# Reading an antibody interface on (d)CMP kinase

The target is (d)CMP kinase from Francisella tularensis, an enzyme that phosphorylates CMP and dCMP. The sequence used here may represent only part of the protein.

Target sequence: FKLLDSGAIYRLAALHCFKNNSSLENEDDVCKTLRNLYISFKIEDDLVKAFLSNQDVTKDILTEQIGMLASKVAAYPTVRAIL

The binder is an antibody Fv, with each chain numbered sequentially rather than by an antibody scheme.

Starting heavy (VH) and light (VL) chains: VH: QVQLKESGPGLVAPSQSLSITCTVSGFSLTSYNVNWVRQPPGKGLEWLGMINSNGNTSYNSALKSRLSISKDNSKSQVFLKMNSLHTDDTARYYCARDQSLSMAYWGQGTTLTVSS VL: DIQMTQSPASLSASVGETVTITCRASGNVEGFLAWYQQKQGKSPQLLVYYASGLADGVPSRFSGSGSGTQYSLKINSLQPEDFGSYYCQHIYDNPRTFGGGTKLEIK

Structure prediction before any mutation:
Amino acid sequence: FKLLDSGAIYRLAALHCFKNNSSLENEDDVCKTLRNLYISFKIEDDLVKAFLSNQDVTKDILTEQIGMLASKVAAYPTVRAIL
Amino acid sequence: QVQLKESGPGLVAPSQSLSITCTVSGFSLTSYNVNWVRQPPGKGLEWLGMINSNGNTSYNSALKSRLSISKDNSKSQVFLKMNSLHTDDTARYYCARDQSLSMAYWGQGTTLTVSS
Amino acid sequence: DIQMTQSPASLSASVGETVTITCRASGNVEGFLAWYQQKQGKSPQLLVYYASGLADGVPSRFSGSGSGTQYSLKINSLQPEDFGSYYCQHIYDNPRTFGGGTKLEIK
């Protein structure tokens, strides 16, 4: 299942922050926003689907744009500790 | 099915205030962001602002002093209020819901005319 | 605030031609750009999200590309139903500014 690695978790976290208008350059804003993060995965037709607050975001998290956001939030020690 | 529908006064005098309601169905306002966009006759689209699922708002910088966006989650309604209207505010006003950070679902829009 | 400069403002082309519409941002929007189509008298419809992702139901003759401050929408093999107006919008931060629009007329 391609989406069950740790990189997917950071991509979902970054997307969550971006959807909630958090400044990704502000570690405190990122950490505050992650307190209500809700992630789930489902297997549909032998494919893993990723959900953020019950929204299918599988296509979103596979993009380069979300990967770049994930790298920004993964750089914060407090974010790595939360995740 | 996701639906959004705007309703407003249609005609308003200058210097008065506007209130437009966006009624939504097929999704929860606690899960999705809603945007407001306007389009003057024959002109392009102008983003007015948004309210996120948590109730936080953001506004067009040029209009911020005159705009207020709020919602009632239990009634599935989003409200746009604009003060101190003038004729340049004549436009079609849309509400739209995000998908993938982009406005994927739009209402049909409602026309506001500001005229003496 | 990031401003979007869209060109051309209007474009006339024949069915079967390929057209390209461009959008330039005043600052780096890192691929956070959407494209919309608006047919006469209708609400806008999302075509492209994240610079290059096609929205559900959008024909494959549409494609988006670009990075940084420069973005393009390409329509291959133009069809009569493609007539209308096209808008870019950045979704990088707030305010989420639209381009000025491109009116596509079919000869």

The site is mostly helical. It offers hydrophobic side chains (Leu15, Phe18, Ile66, Met68, Leu69), charged ones (Lys19, Lys59, Asp60, Lys72) and polar ones (Asn20, Gln65), with Asn21, Ser22, Glu25, Gln55 and Thr63 in loops.

All structures and binding outcomes here are computational estimates, and none has been measured. Each variant carries one mutation and is compared with the parent sequence, the best design up to that point. Antibody residues are labelled heavy or light.

## CDR-H3 and CDR-L3

Heavy p.Leu101Phe is predicted to bind far more weakly. The leucine, in CDR-H3, rests against the target's Phe18 and Lys19, whereas the variant cannot be placed reliably. A broad, rigid ring probably fits this space poorly, even though it is also hydrophobic.

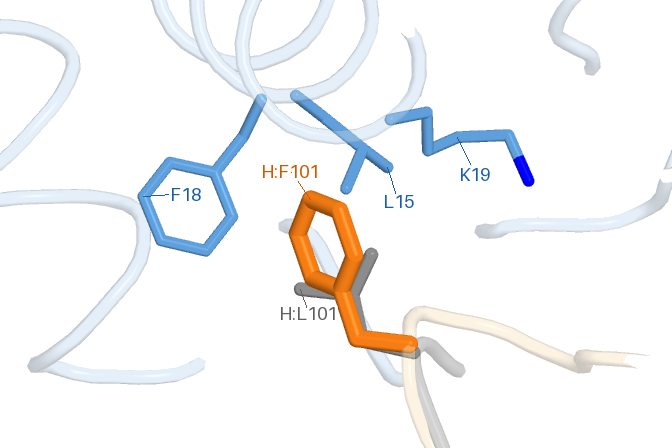
Heavy p.Leu101Phe overlaid on the parent's pose, with the old side chain in gray, the new one in orange and target Leu15, Phe18 and Lys19 in blue. Here and below, any dashes link polar atoms that lie close in one sampled model; only those that persist from model to model count as bonds in the text.

Light p.Asn94Gln comes out ahead in the prediction and becomes the parent sequence. In CDR-L3, the asparagine hydrogen-bonds to the target's Asn21. Glutamine keeps the amide but is one carbon longer, and it only grazes that residue. These contacts do not explain the gain, though they suggest the hydrogen bond is dispensable.

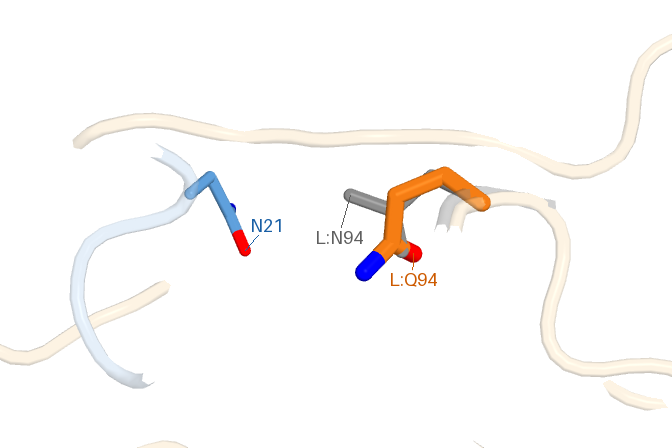
Light p.Asn94Gln beside target Asn21.

Heavy p.Leu101Met performs about as well as the parent in silico and is not kept. In this parent, leucine contacts the target's Leu15, Phe18 and Lys19, and methionine retains the latter two. A flexible, nonaromatic side chain can apparently adapt where phenylalanine cannot.

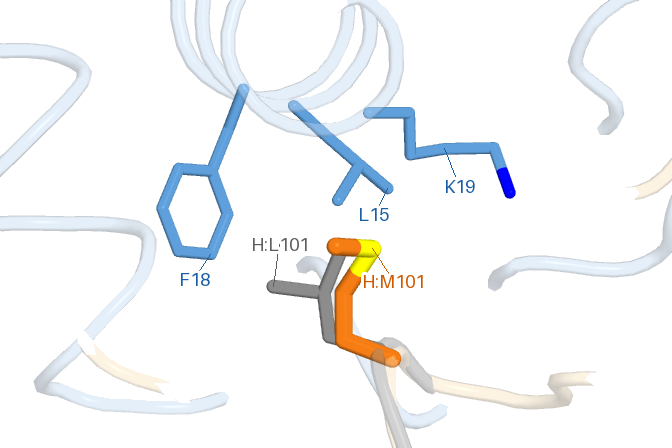
Heavy p.Leu101Met with target Leu15, Phe18 and Lys19.

## The light chain along Gln65, Met68 and Asn21

Light p.Glu30Gly is expected to be a weaker binder. This CDR-L1 glutamate forms a salt bridge with the target's Lys72 in the starting design, but in the current parent it only brushes Gln65, Met68 and Lys72. With glycine, no dependable pose emerges. Removing the side chain may cost those slight contacts or loosen the loop.

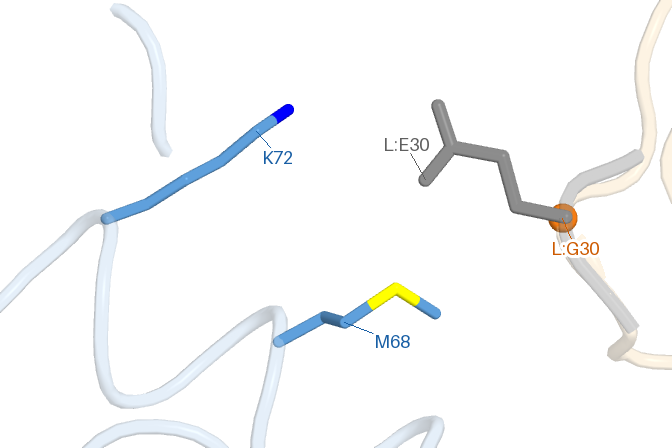
Light p.Glu30Gly near target Met68 and Lys72.

Light p.Glu30Ile also comes out behind in the prediction, and its placement is uncertain. Isoleucine might seem a natural partner for the target's Met68, but it branches close to the backbone and has less reach than glutamate. Hydrophobicity alone appears insufficient here.

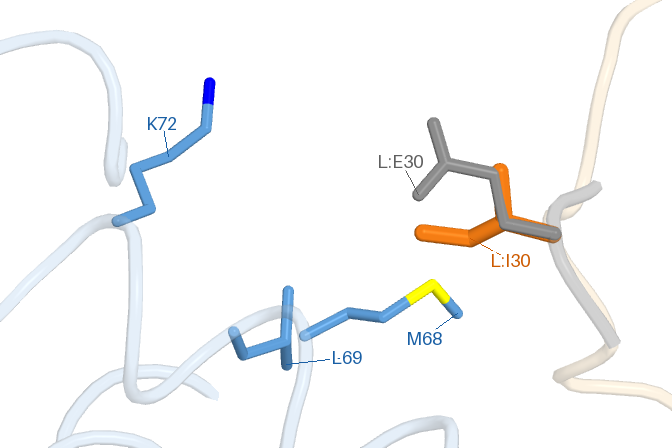
Light p.Glu30Ile with target Met68, Leu69 and Lys72.

Light p.Phe32His underperforms by a wide margin in silico. The CDR-L1 phenylalanine lies against the target's Phe18, Gln65 and Leu69, and the histidine variant yields no trustworthy complex. A smaller, more polar ring is probably a poor match for this largely oily surface.

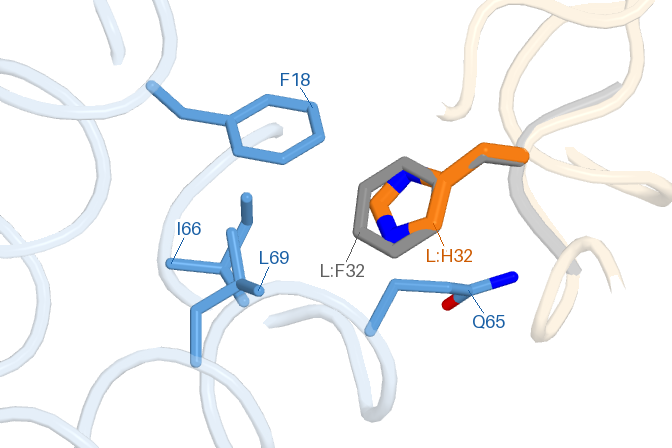
Light p.Phe32His overlaid on the parent's pose, with target Phe18, Gln65, Ile66 and Leu69.

For light p.Gly31Phe, the prediction is much weaker binding. The glycine hydrogen-bonds through its backbone to the target's Gln65, and with phenylalanine the pose becomes unreliable. So close an approach may leave no room for a ring, or CDR-L1 may need a backbone shape that glycine adopts easily.

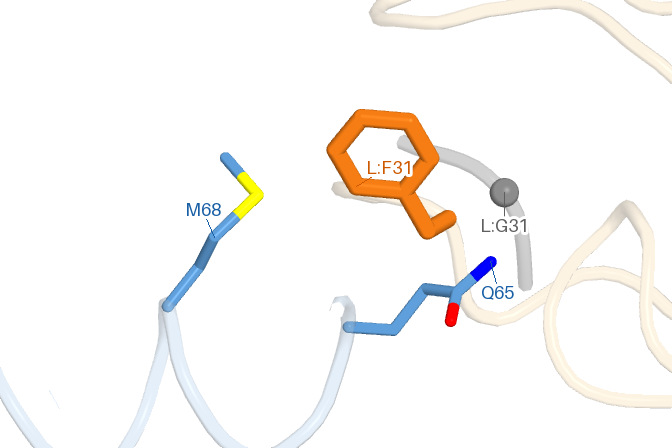
Light p.Gly31Phe near target Gln65 and Met68.

Light p.Gln94Tyr comes out level in the prediction, so glutamine stays. Tyrosine packs against the target's Asn21, which glutamine only skims. Elsewhere, light Phe32 gains contact with target Ile66 and light Tyr92 with target Phe18, while light Tyr50 loses its packing on target Gln65. The position seems to tolerate bulk, but more contact need not mean a better design.

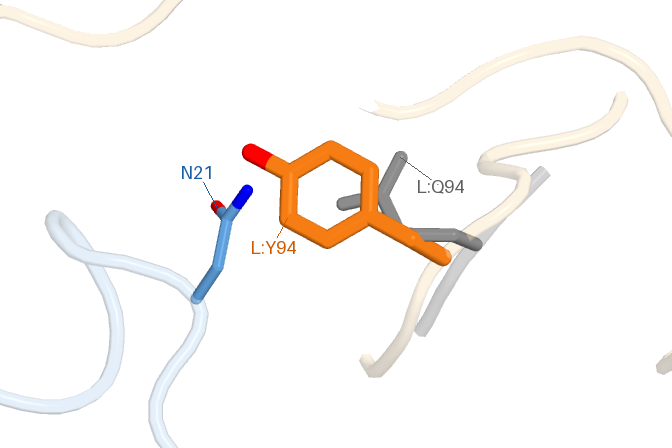
Light p.Gln94Tyr beside target Asn21.

## Around the target's Lys59 and Asp60

Light p.Tyr50Arg falls far behind in the prediction. This CDR-L2 tyrosine hydrogen-bonds to the target's Asp60, packs against Asp60, Thr63, Gln65 and Ile66, and makes a backbone hydrogen bond with Gln65. Arginine could in principle pair with the aspartate, yet the variant finds no convincing pose. Charge probably cannot replace a ring that combines broad packing with a well-placed hydroxyl.

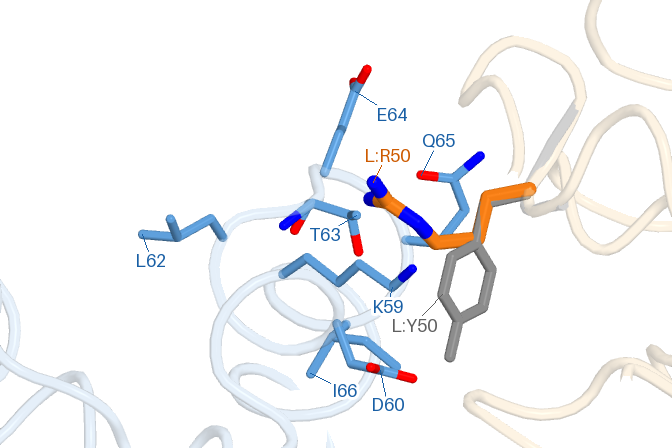
Light p.Tyr50Arg overlaid on the parent's pose, with target residues including Asp60, Thr63, Gln65 and Ile66.

Light p.Tyr49Trp is expected to be a much weaker binder. The framework tyrosine has only glancing contact with the target's Lys59, which hardly accounts for the loss of a reliable pose with tryptophan. The larger ring may disturb neighbouring light Tyr50 or the packing between the antibody chains.

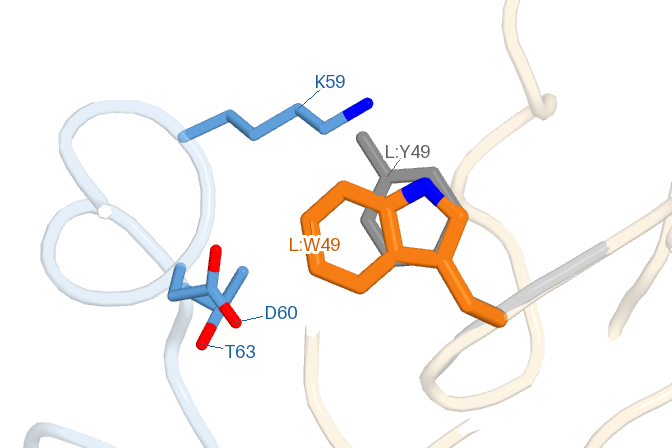
Light p.Tyr49Trp overlaid on the parent's pose, with target Lys59, Asp60 and Thr63.

Heavy p.Ser100Pro is predicted to bind far more weakly. The CDR-H3 serine hydrogen-bonds to the target's Asp60, while the proline variant cannot be positioned with confidence. Proline has neither a hydroxyl nor a backbone NH to donate, and it restricts the loop next to heavy Leu101. Either effect could contribute.

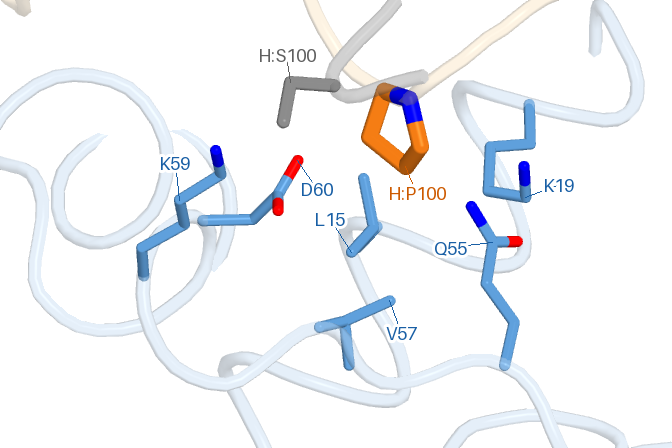
Heavy p.Ser100Pro overlaid on the parent's pose, with target residues including Lys19, Lys59 and Asp60.

## The margins of the light-chain loops

Light p.Asp93Tyr outperforms the parent in silico and is carried forward. Neither side chain at this CDR-L3 position makes a persistent contact with the target. The new packing appears elsewhere: heavy Asn52 and Asn54 against target Asn20, and light Glu30 against target Met68. The benefit is therefore likely indirect, perhaps through loop shape or the removal of a negative charge.

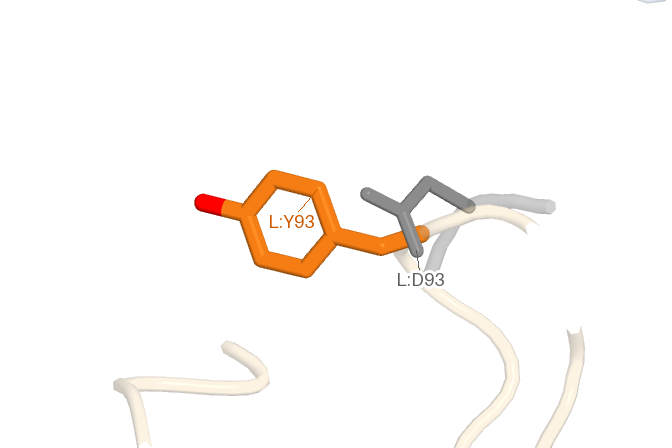
Light p.Asp93Tyr, with no target residue close enough to be drawn.

Light p.Ala51Gly comes out behind in the prediction. Both residues make only marginal contact with the target's Gln65, but the variant loses the packing of heavy Asn54 on target Asn20. Glycine may make CDR-L2 more flexible and shift the fit, although the local contacts offer no explanation.

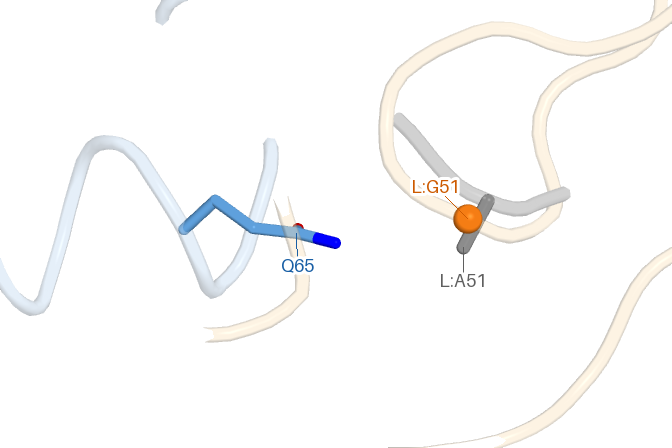
Light p.Ala51Gly near target Gln65.

With light p.Glu30Asp, binding is predicted to weaken. Glutamate now packs on the target's Met68, whereas the shorter aspartate only grazes Met68 and Gln65. Light Tyr93 gains contact with target Phe18, but heavy Asn52 and Asn54 both stop packing on target Asn20, and heavy Asn52 loses its hydrogen bond to that residue's backbone. Since the charge is unchanged, reach is the likelier issue.

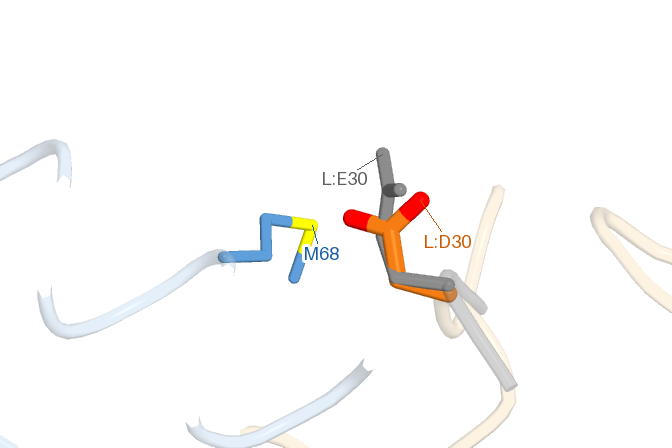
Light p.Glu30Asp beside target Met68.

## The rim at Asn20, Gln55 and Met68

Heavy p.Asn52Arg is predicted to bind more tightly and becomes the parent sequence. The CDR-H2 asparagine packs on the target's Asn20 and hydrogen-bonds to its backbone. Arginine gives up that bond but lies across both Asn20 and Asn21, while heavy Asn54 loses its packing on Asn20. A long side chain with a polar tip plausibly covers this polar edge better. No salt bridge is seen.

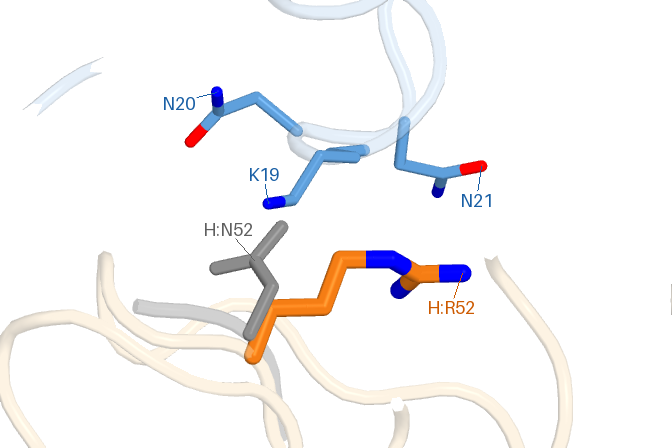
Heavy p.Asn52Arg with target Lys19, Asn20 and Asn21.

Heavy p.Tyr32Arg underperforms severely in silico. The CDR-H1 tyrosine rests on the target's Gln55, and the arginine variant has no well-defined pose. It probably misses the flat packing surface, and its positive charge may be unwelcome near the target's Lys19.

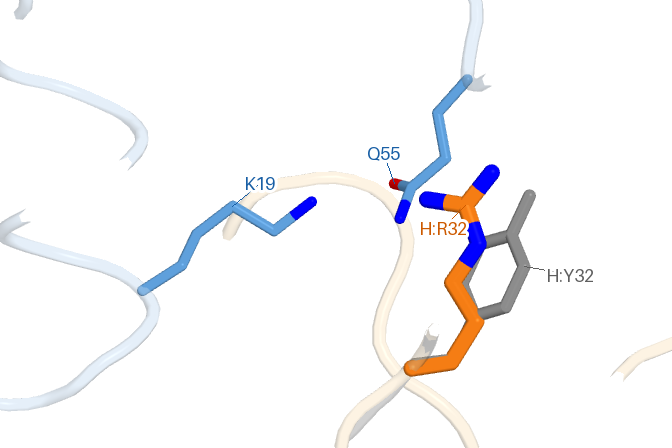
Heavy p.Tyr32Arg overlaid on the parent's pose, with target Lys19 and Gln55.

Light p.Glu30Tyr is expected to be a stronger binder and is kept. Like glutamate, tyrosine packs on the target's Met68, but it offers an aromatic face, a common partner for methionine. Together with the results for glycine, isoleucine and aspartate, this suggests that reach matters more than negative charge.

Other contacts shift too, so the ring's packing may not be the whole reason. Heavy Ser53 gains a hydrogen bond to target Asn20, and heavy Asn54 packs on Asn20 again, trading its previous hydrogen bond for one to that residue's backbone. Heavy Leu101 loses its packing on target Lys19, and light Tyr92 loses a hydrogen bond to target Lys72.

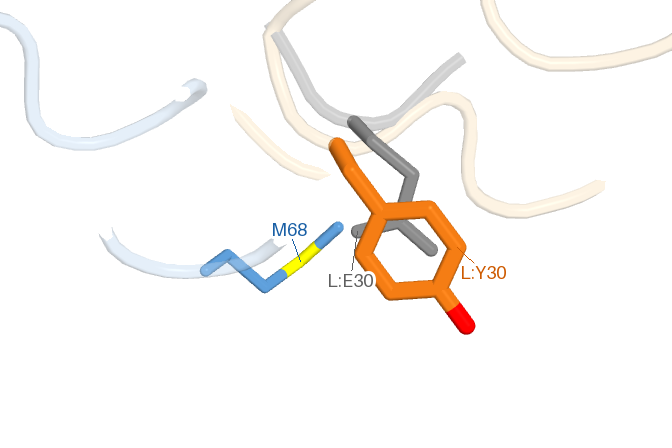
Light p.Glu30Tyr beside target Met68.

## What the target favors

The best design combines heavy p.Asn52Arg with light p.Glu30Tyr, p.Asp93Tyr and p.Asn94Gln. It comes out far ahead of the starting design in the prediction, and its interface is modelled with confidence.

Final heavy and light chains: VH: QVQLKESGPGLVAPSQSLSITCTVSGFSLTSYNVNWVRQPPGKGLEWLGMIRSNGNTSYNSALKSRLSISKDNSKSQVFLKMNSLHTDDTARYYCARDQSLSMAYWGQGTTLTVSS VL: DIQMTQSPASLSASVGETVTITCRASGNVYGFLAWYQQKQGKSPQLLVYYASGLADGVPSRFSGSGSGTQYSLKINSLQPEDFGSYYCQHIYYQPRTFGGGTKLEIK

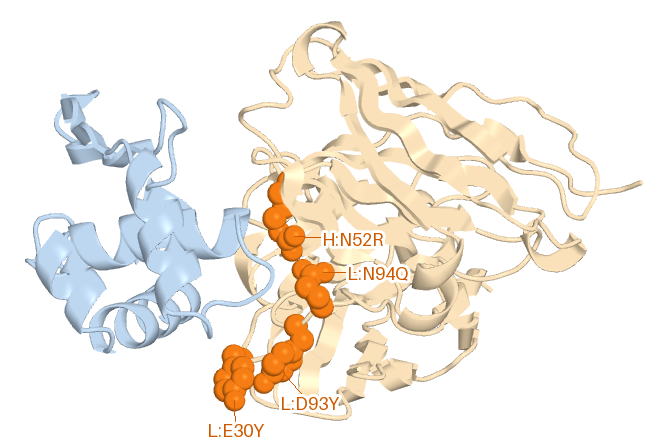
The final complex, with the target in pale blue, the antibody in pale orange and side chains that differ from the start as orange spheres.

The predictions favor a closely fitted hydrophobic centre. The target's Leu15 and Phe18 suit leucine at heavy 101, with methionine tolerated. Phe18 and Leu69 suit phenylalanine at light 32, joined by light Tyr92, which is never varied here. Beside them, the target's Met68 is best served by a long aromatic side chain at light 30.

Around this centre, the models favor keeping light Tyr50 and heavy Ser100 as hydrogen-bond partners for the target's Asp60, light Gly31 close to its Gln65, and heavy Tyr32 against its Gln55. The edge at target Asn20 and Asn21 suits polar CDR-H2 residues, with a long arginine at heavy 52. Light 94 accepts glutamine or tyrosine, and tyrosine at light 93 appears to help indirectly.

The predictions argue against adding bulky rings at heavy 101, light 31 or light 49, and against replacing the contacting aromatics with arginine or histidine. They also disfavor proline at heavy 100, glycine at light 51, and side chains of short reach at light 30.